Interviewer: How does a small protein grip a surface that mixes oily side chains with charged and hydrogen-bonding groups? That is the problem posed by the Activator of Hsp90 ATPase homologue 1/2-like C-terminal domain-containing protein from the Bacteroidota/Chlorobiota group.

The target sequence is: MKTEIKHKWFYNQSPEEIWLYLTDADLIAQWIMPNDFKLALGHEFTFRTNPIPSLDLDGIMHCKVLEIVPHQKLVYSWTAGPGNKVITLDTVVEWTLEKKDNRTELHLLHTGFKEANISILNGMTDGWLKIMEKLVNALNTK

The starting 69-residue minibinder is: GVPISPDYTIEQLRAKIAESERYRANRPEFWAQMLENGWFDDDDEDAQFAGLDARLEAFRARLAELEAQ

Structure prediction before any mutation:
Amino acid sequence: MKTEIKHKWFYNQSPEEIWLYLTDADLIAQWIMPNDFKLALGHEFTFRTNPIPSLDLDGIMHCKVLEIVPHQKLVYSWTAGPGNKVITLDTVVEWTLEKKDNRTELHLLHTGFKEANISILNGMTDGWLKIMEKLVNALNTK
Amino acid sequence: GVPISPDYTIEQLRAKIAESERYRANRPEFWAQMLENGWFDDDDEDAQFAGLDARLEAFRARLAELEAQ
């Protein structure tokens, strides 16, 4: 059973420029979701969107910053559920940046999906691809 | 069916059922909100409401089970 999402994208912007869109709450909100992220080890934050009733998710992702390697790697937990402090999704999101020639590779690794999470895994696999188009647009309009 | 938490209480199940029924009854308005978050597009609508219906059925079945105890 598949337990992870892996995506890779290429951008003309530098790792430093893309890093801002991973670590500045206002810039993150342009492509992922409204949030109160801060670049601090152990900082707890949320992503917030509308409820997703087909998946029994209230639309609030509870996250904690787990690892920071400036301009190279950002890791945070990603927990979610139906509300009332119930957790049905307990995963980890890892972003890595790697400069290759004159382009930057952005890697997403989202891990920790269990068998009960298969519908969420399938939906988020596609959802991550859709919002990466928003990142391209955000980078090109600034 | 669709797996749901065995720990839902009768009160929680009733709230989930009512919420699901409201989304179902207000499909065009709710779907417009789903589109605004950027994680979905119009190709997803039928699958999302089919998933809602399946989950609503599971909530109703579990509630009936608990109320029969």

Designer: It has to cover nonpolar surface while finding partners for the polar groups it takes out of water. Every structure and binding effect here is a computed estimate, untested by experiment. Each step modifies the current lead, the best design so far.

Interviewer: Does the binder substitution p.Trp39Ile tend to improve or spoil binding?

Designer: It is predicted to spoil it, so Trp39 stays. This loop residue lies against target Met33, Met124, Gly127, Trp128 and Ile131 and hydrogen-bonds to the Ile32 backbone. Isoleucine retains only Gly127 and Ile131, adding a bond from its backbone to target Lys130. It probably cannot fill the space the indole ring occupies.

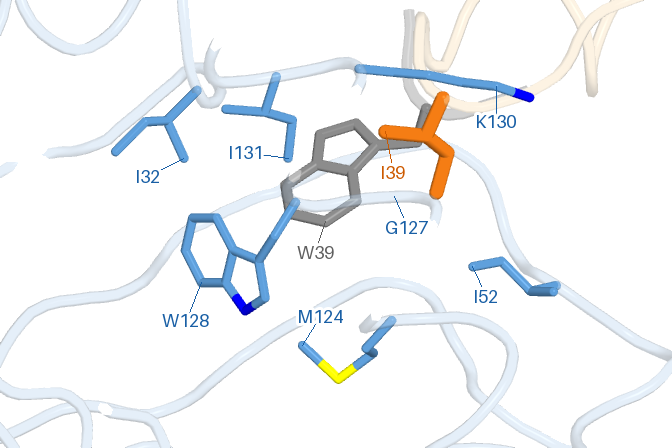
Binder p.Trp39Ile, with the old side chain gray, the new one orange and target residues, including Met124, Trp128 and Ile131, blue. In every panel, a dashed line is a polar contact in that particular model; the discussion ignores those that don't recur across predictions.

Interviewer: Should I expect p.Asp41Tyr to leave binding intact, or change it?

Designer: Expect a large change for the worse, so it is dropped. Binder Asp41 rests against target Lys130, whereas the tyrosine variant cannot be placed reliably. A small acid may suit that lysine better than a bulky ring.

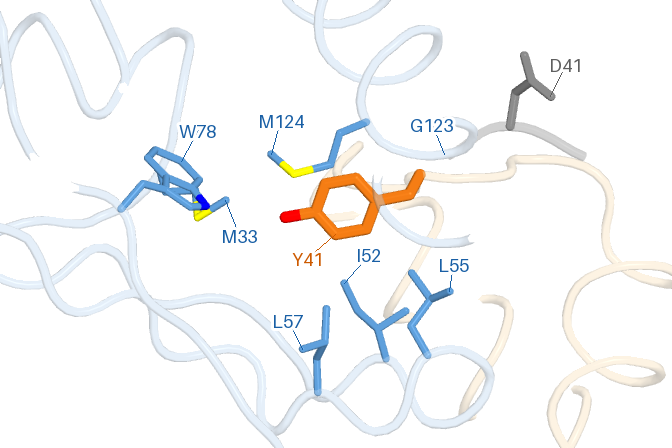
Binder p.Asp41Tyr laid onto the earlier design's pose, with target Met33, Ile52, Trp78 and Met124.

Interviewer: Is p.Asn37Ser harmful or helpful to the complex?

Designer: Helpful in the prediction, and it becomes the current lead. Asn37, in the binder's second helix, hydrogen-bonds to target Thr49 and Asn50. Serine instead bonds through its backbone to target Lys134, and binder Phe30 gains contact with target Pro51. The shorter side chain may let this region settle more comfortably.

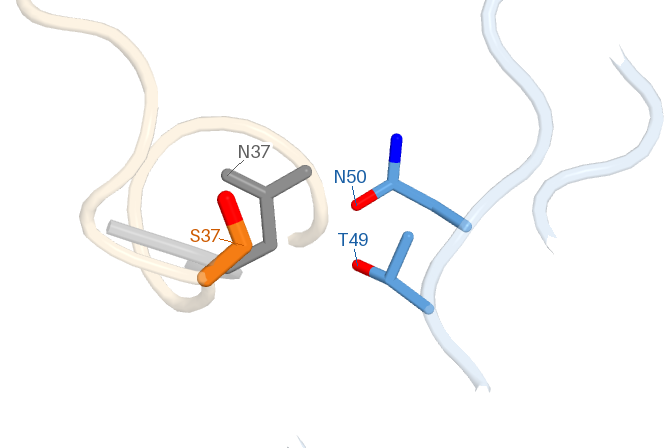
Binder p.Asn37Ser with target Thr49 and Asn50.

Interviewer: Predict the effect of p.Phe30Met/p.Gly38Glu/p.Asp44Tyr on complex formation.

Designer: It is predicted to be strongly disfavoured, and none is kept. In the lead, Phe30 covers target Pro51 and Pro53, Gly38 grazes target Lys130, Ile131 and Lys134, and Asp44 forms a salt bridge with that Lys130. The variant has no dependable bound arrangement, and the blame cannot be divided.

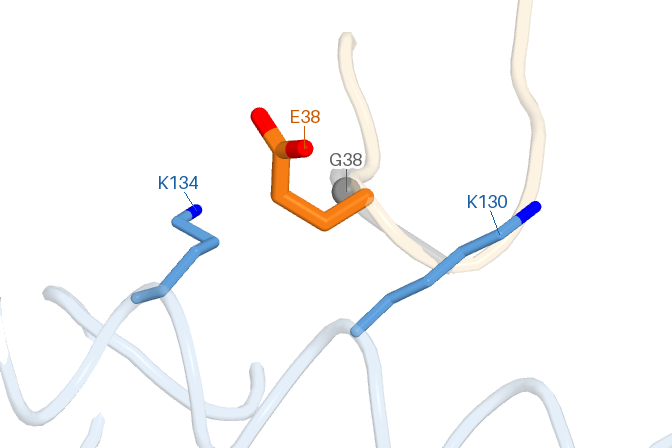
Binder p.Gly38Glu with target Lys130 and Lys134.

Interviewer: Does p.Gly51Ala improve or spoil binding?

Designer: It seems to do neither in the model, so the lead stands. In the binder's third helix, alanine turns a glancing contact with target Ser54 into a closer one. Binder Tyr8, Phe30 and Phe40 lose contacts with target Pro82, Pro51 and Ile52 respectively, perhaps cancelling the gain.

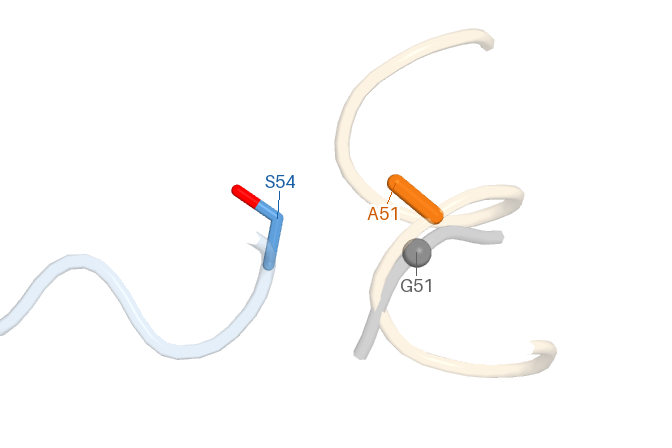
Binder p.Gly51Ala with target Ser54.

Interviewer: Would p.Met34His change binding or leave it intact?

Designer: It is expected to leave it about intact, and is not adopted. Binder Met34, in the second helix, leans on target Asn50. Histidine keeps that contact and hydrogen-bonds to the target's Pro51 backbone, but losses elsewhere, including binder Asp41's salt bridge to target Lys130, may offset this.

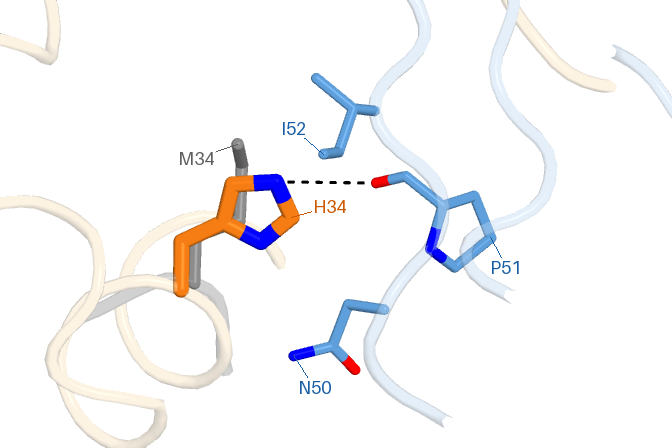
Binder p.Met34His with target Asn50, Pro51 and Ile52.

Interviewer: Is p.Met34Gln helpful or harmful?

Designer: Harmful, as modelled, so methionine stays. Glutamine also bonds to the target's Pro51 backbone, but gives up the packing against target Asn50 that methionine and histidine share. That suggests close packing matters more here than an added hydrogen bond.

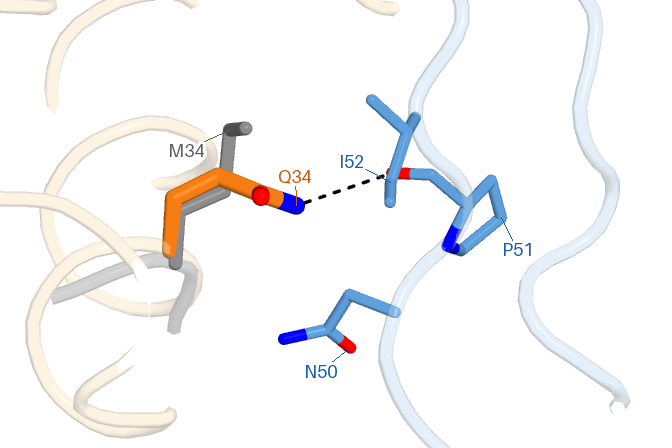
Binder p.Met34Gln with target Asn50, Pro51 and Ile52.

Interviewer: What do you predict for complex formation with p.Lys16Gly?

Designer: It is predicted to be strongly disfavoured, so lysine remains. From the binder's first helix, Lys16 makes a salt bridge with target Asp56 and a hydrogen bond to the target's Pro82 backbone. Glycine offers neither and may also loosen the helix. Binder Arg55 picks up a salt bridge to Asp56, apparently without making up the loss.

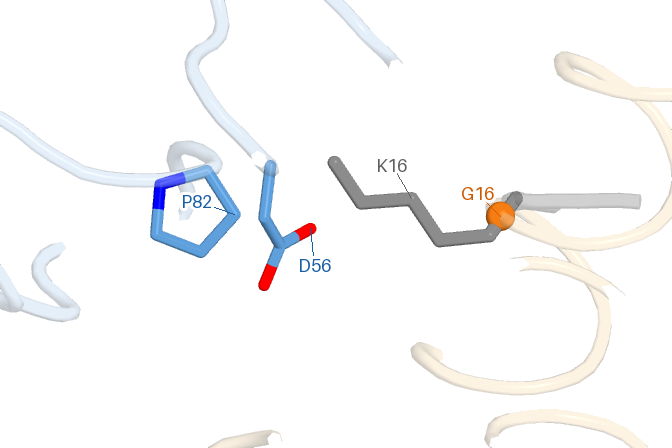
Binder p.Lys16Gly with target Asp56 and Pro82.

Interviewer: Does p.Ser20Ala/p.Arg22Gly/p.Gly51Ala tend to improve or spoil binding?

Designer: It improves predicted binding, and all three enter the current lead. Binder positions 20 and 22, in the first helix, have no lasting target contact before or after, and position 51 only skims target Ser54. Elsewhere, binder Pro3 and Gln33 gain contacts with target Ala116 and Asn50, while binder Trp39 loses its bond to target Ile32. The contacts give no clear explanation, and Ala51 alone is neutral.

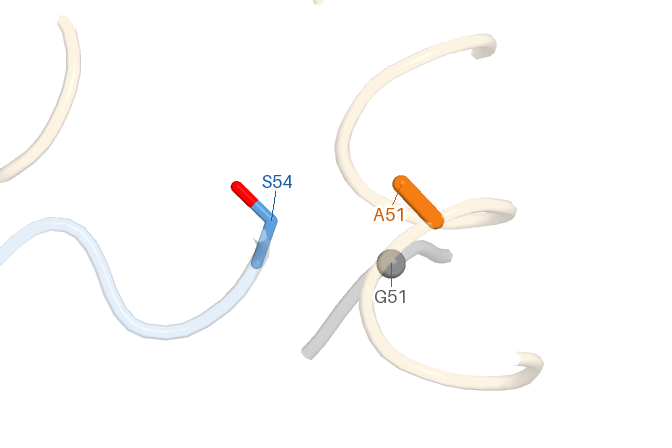
Binder p.Gly51Ala with target Ser54.

Interviewer: Should I expect p.Phe30Tyr/p.Asp44Gln/p.Phe59His to leave binding intact?

Designer: Expect a change much for the worse, so the lead is retained. Binder position 30 still meets target Pro53, and position 59 still brushes target Asp56. Gln44, in the binder's third helix, loses the salt bridge to target Lys130, and binder Gln33 and Ser37 lose hydrogen bonds. The missing charge is a plausible cause, but this step does not isolate it.

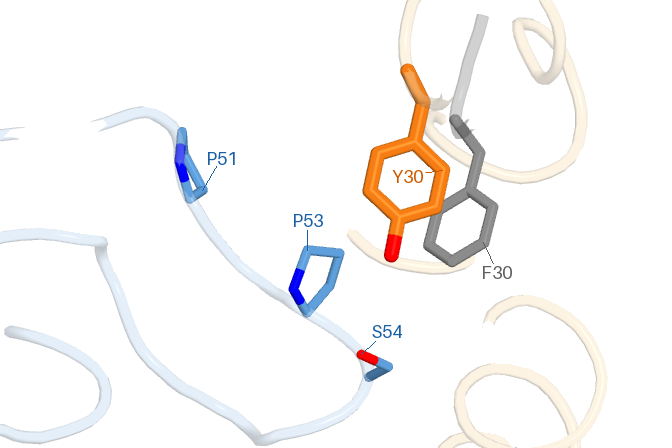
Binder p.Phe30Tyr with target Pro51, Pro53 and Ser54.

Interviewer: Is p.Gln33His/p.Gly38Ser/p.Gln48Gly harmful or helpful?

Designer: Very harmful by prediction, and it is discarded. In the lead, Gln33 hydrogen-bonds with target Asn50 and the Pro51 backbone, Gln48 bonds to target Ser54, and Gly38 lightly touches target Ile131 and Lys134. The variant's placement is too uncertain to give contacts. Lost hydrogen bonds or an altered loop could each contribute.

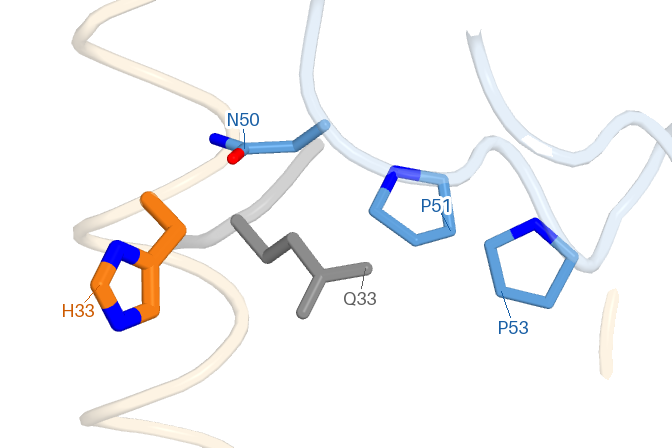
Binder p.Gln33His with target Asn50, Pro51 and Pro53.

Interviewer: Predict how p.Ala51Leu affects complex formation.

Designer: It is predicted to be favoured, making this the current lead. Where alanine hardly reaches target Ser54, leucine sits against both Ser54 and Ser119. Binder Gln48 and Arg55 also close in on Ser54. The longer side chain probably fills spare room, and even a polar residue such as serine offers carbon surface to lean on.

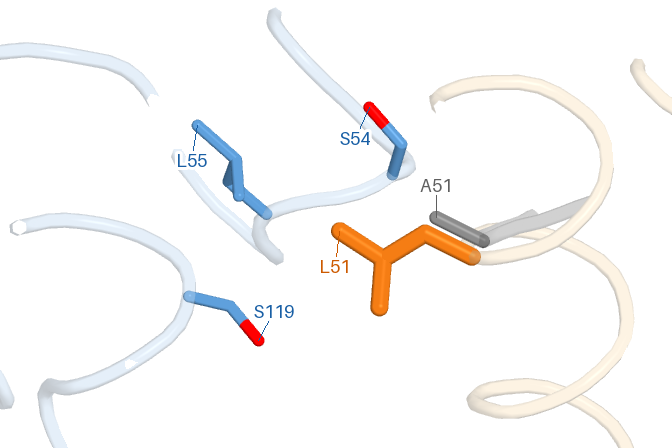
Binder p.Ala51Leu with target Ser54, Leu55 and Ser119.

Interviewer: Does p.Gly38Ser on its own improve or spoil binding?

Designer: It spoils predicted binding badly, so glycine stays. Serine turns a faint contact with target Lys134 into packing and a hydrogen bond, and binder Trp39 and Asp41 gain polar contacts. Yet binder Gln33 loses its hold on target Asn50 and Pro51. Glycine may permit a loop shape that keeps the neighbouring helix seated.

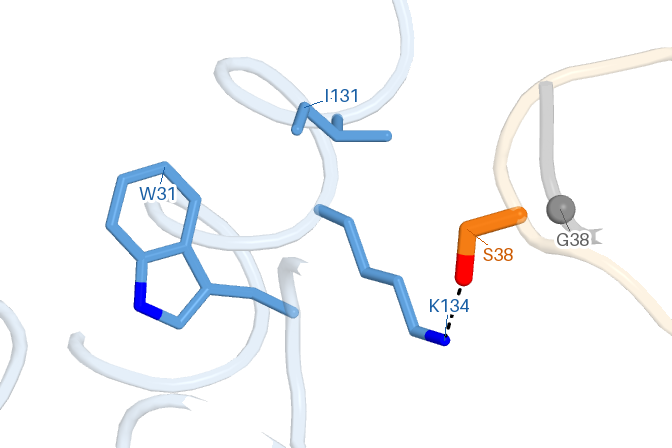
Binder p.Gly38Ser with target Trp31, Ile131 and Lys134.

Interviewer: Would p.Pro3Asn/p.Met34Gln/p.Glu36Asp leave binding intact, or change it?

Designer: The computed change is sharply for the worse, and none carries forward. Binder Asn3 largely loses proline's contact with target Ala116. Binder Gln34 trades methionine's packing, now against target Ile52, for a bond to the Pro51 backbone. The shorter binder Asp36 loses glutamate's hydrogen bond to target Asn50. Gln34 is also unfavourable in its earlier step, but its share here is unknown.

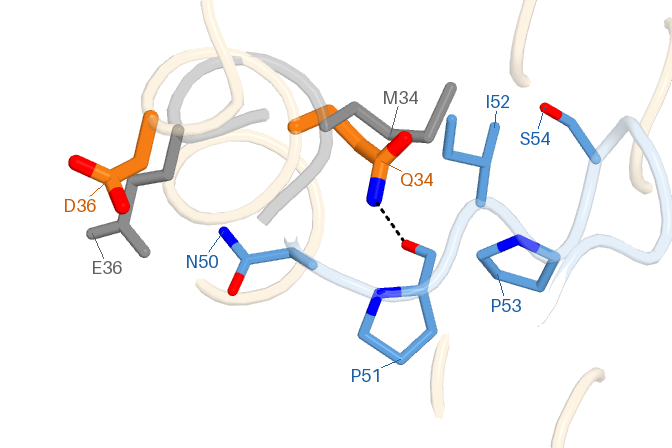
Binder p.Met34Gln/p.Glu36Asp with target Asn50 through Ser54.

Interviewer: Is p.Lys16His/p.Trp39Phe/p.Phe59Gln helpful or harmful?

Designer: Very harmful in the model, so the lead is unchanged. Binder His16 touches target Pro82 but lacks lysine's salt bridge and hydrogen bond. Binder Phe39 keeps target Met33, Gly127 and Ile131 while losing Trp78, Met124 and Trp128. Binder position 59 remains marginal to target Asp56. The losses at 16 and 39 echo the single substitutions there, so both may matter.

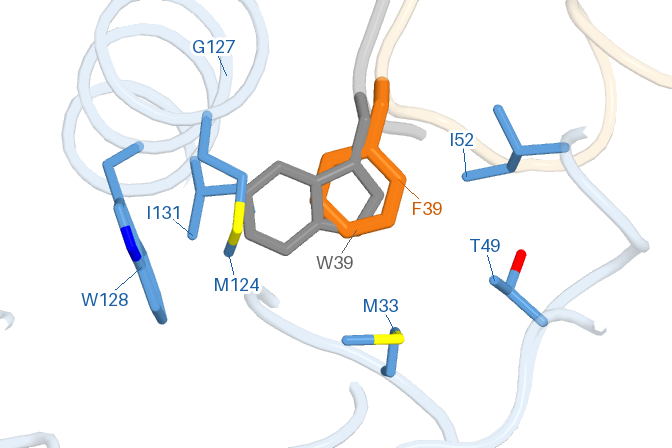
Binder p.Trp39Phe with target Met33, Met124, Gly127, Trp128 and Ile131.

Interviewer: What is the prediction for complex formation with p.Leu52Phe?

Designer: It is predicted to be strongly disfavoured, and leucine is kept. Either side chain, on the binder's third helix, contacts target Pro53 and Ser54. With phenylalanine, however, binder Tyr8 loses target Pro82, and binder Gln33 and Ser37 lose hydrogen bonds to target Pro51 and Thr49. The larger ring may nudge the binder out of position.

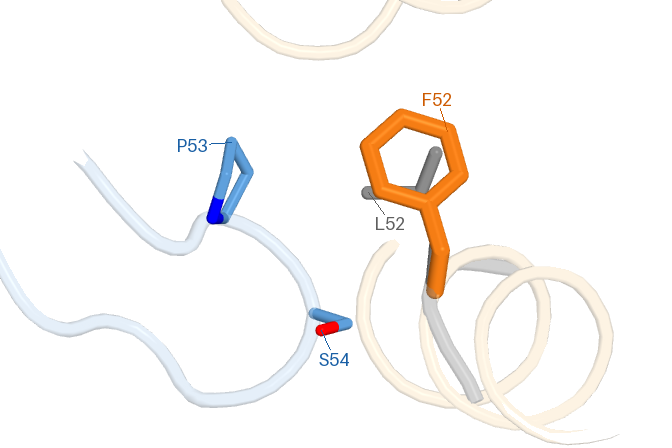
Binder p.Leu52Phe with target Pro53 and Ser54.

Interviewer: Which design comes out best overall?

Designer: The one carrying p.Ser20Ala/p.Arg22Gly/p.Asn37Ser/p.Gly51Leu. Its predicted binding is far better than the starting design's, and its interface is modelled with confidence.

Its sequence is: GVPISPDYTIEQLRAKIAEAEGYRANRPEFWAQMLESGWFDDDDEDAQFALLDARLEAFRARLAELEAQ

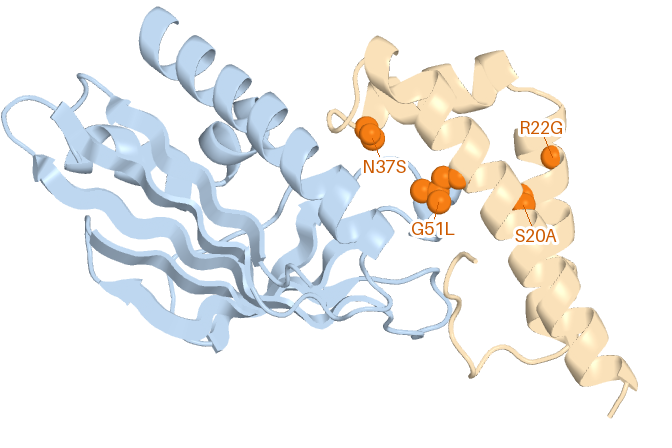
The whole final complex, with the target pale blue, the binder pale orange and side chains that differ from the start as orange spheres.

Interviewer: What does this target want from a binder?

Designer: The predictions favour tryptophan at binder position 39, against the nonpolar patch of target Met33, Trp78, Met124, Trp128 and Ile131. They favour complementary charges, with binder Lys16 facing target Asp56 and, less certainly, binder Asp44 and Asp41 beside target Lys130.

The target's stretch from Thr49 to Asp56 takes both packing and hydrogen bonds. Binder Tyr23, Phe30 and Leu52 surround target Pro53, binder Met34 and Phe40 meet target Ile52, and binder Leu51 spans target Ser54 and Ser119. Binder Tyr8, Gln33, Glu36, Gln48 and Arg55 supply hydrogen bonds, though none is probed alone, and serine is preferred to asparagine at 37.

In the binder, the predictions argue against shrinking Trp39, removing the charge at 16, placing bulky rings at 41 or 52, using glutamine at 34, or giving Gly38 a side chain. They favour keeping the whole interface seated over gaining a local hydrogen bond at the cost of contacts elsewhere.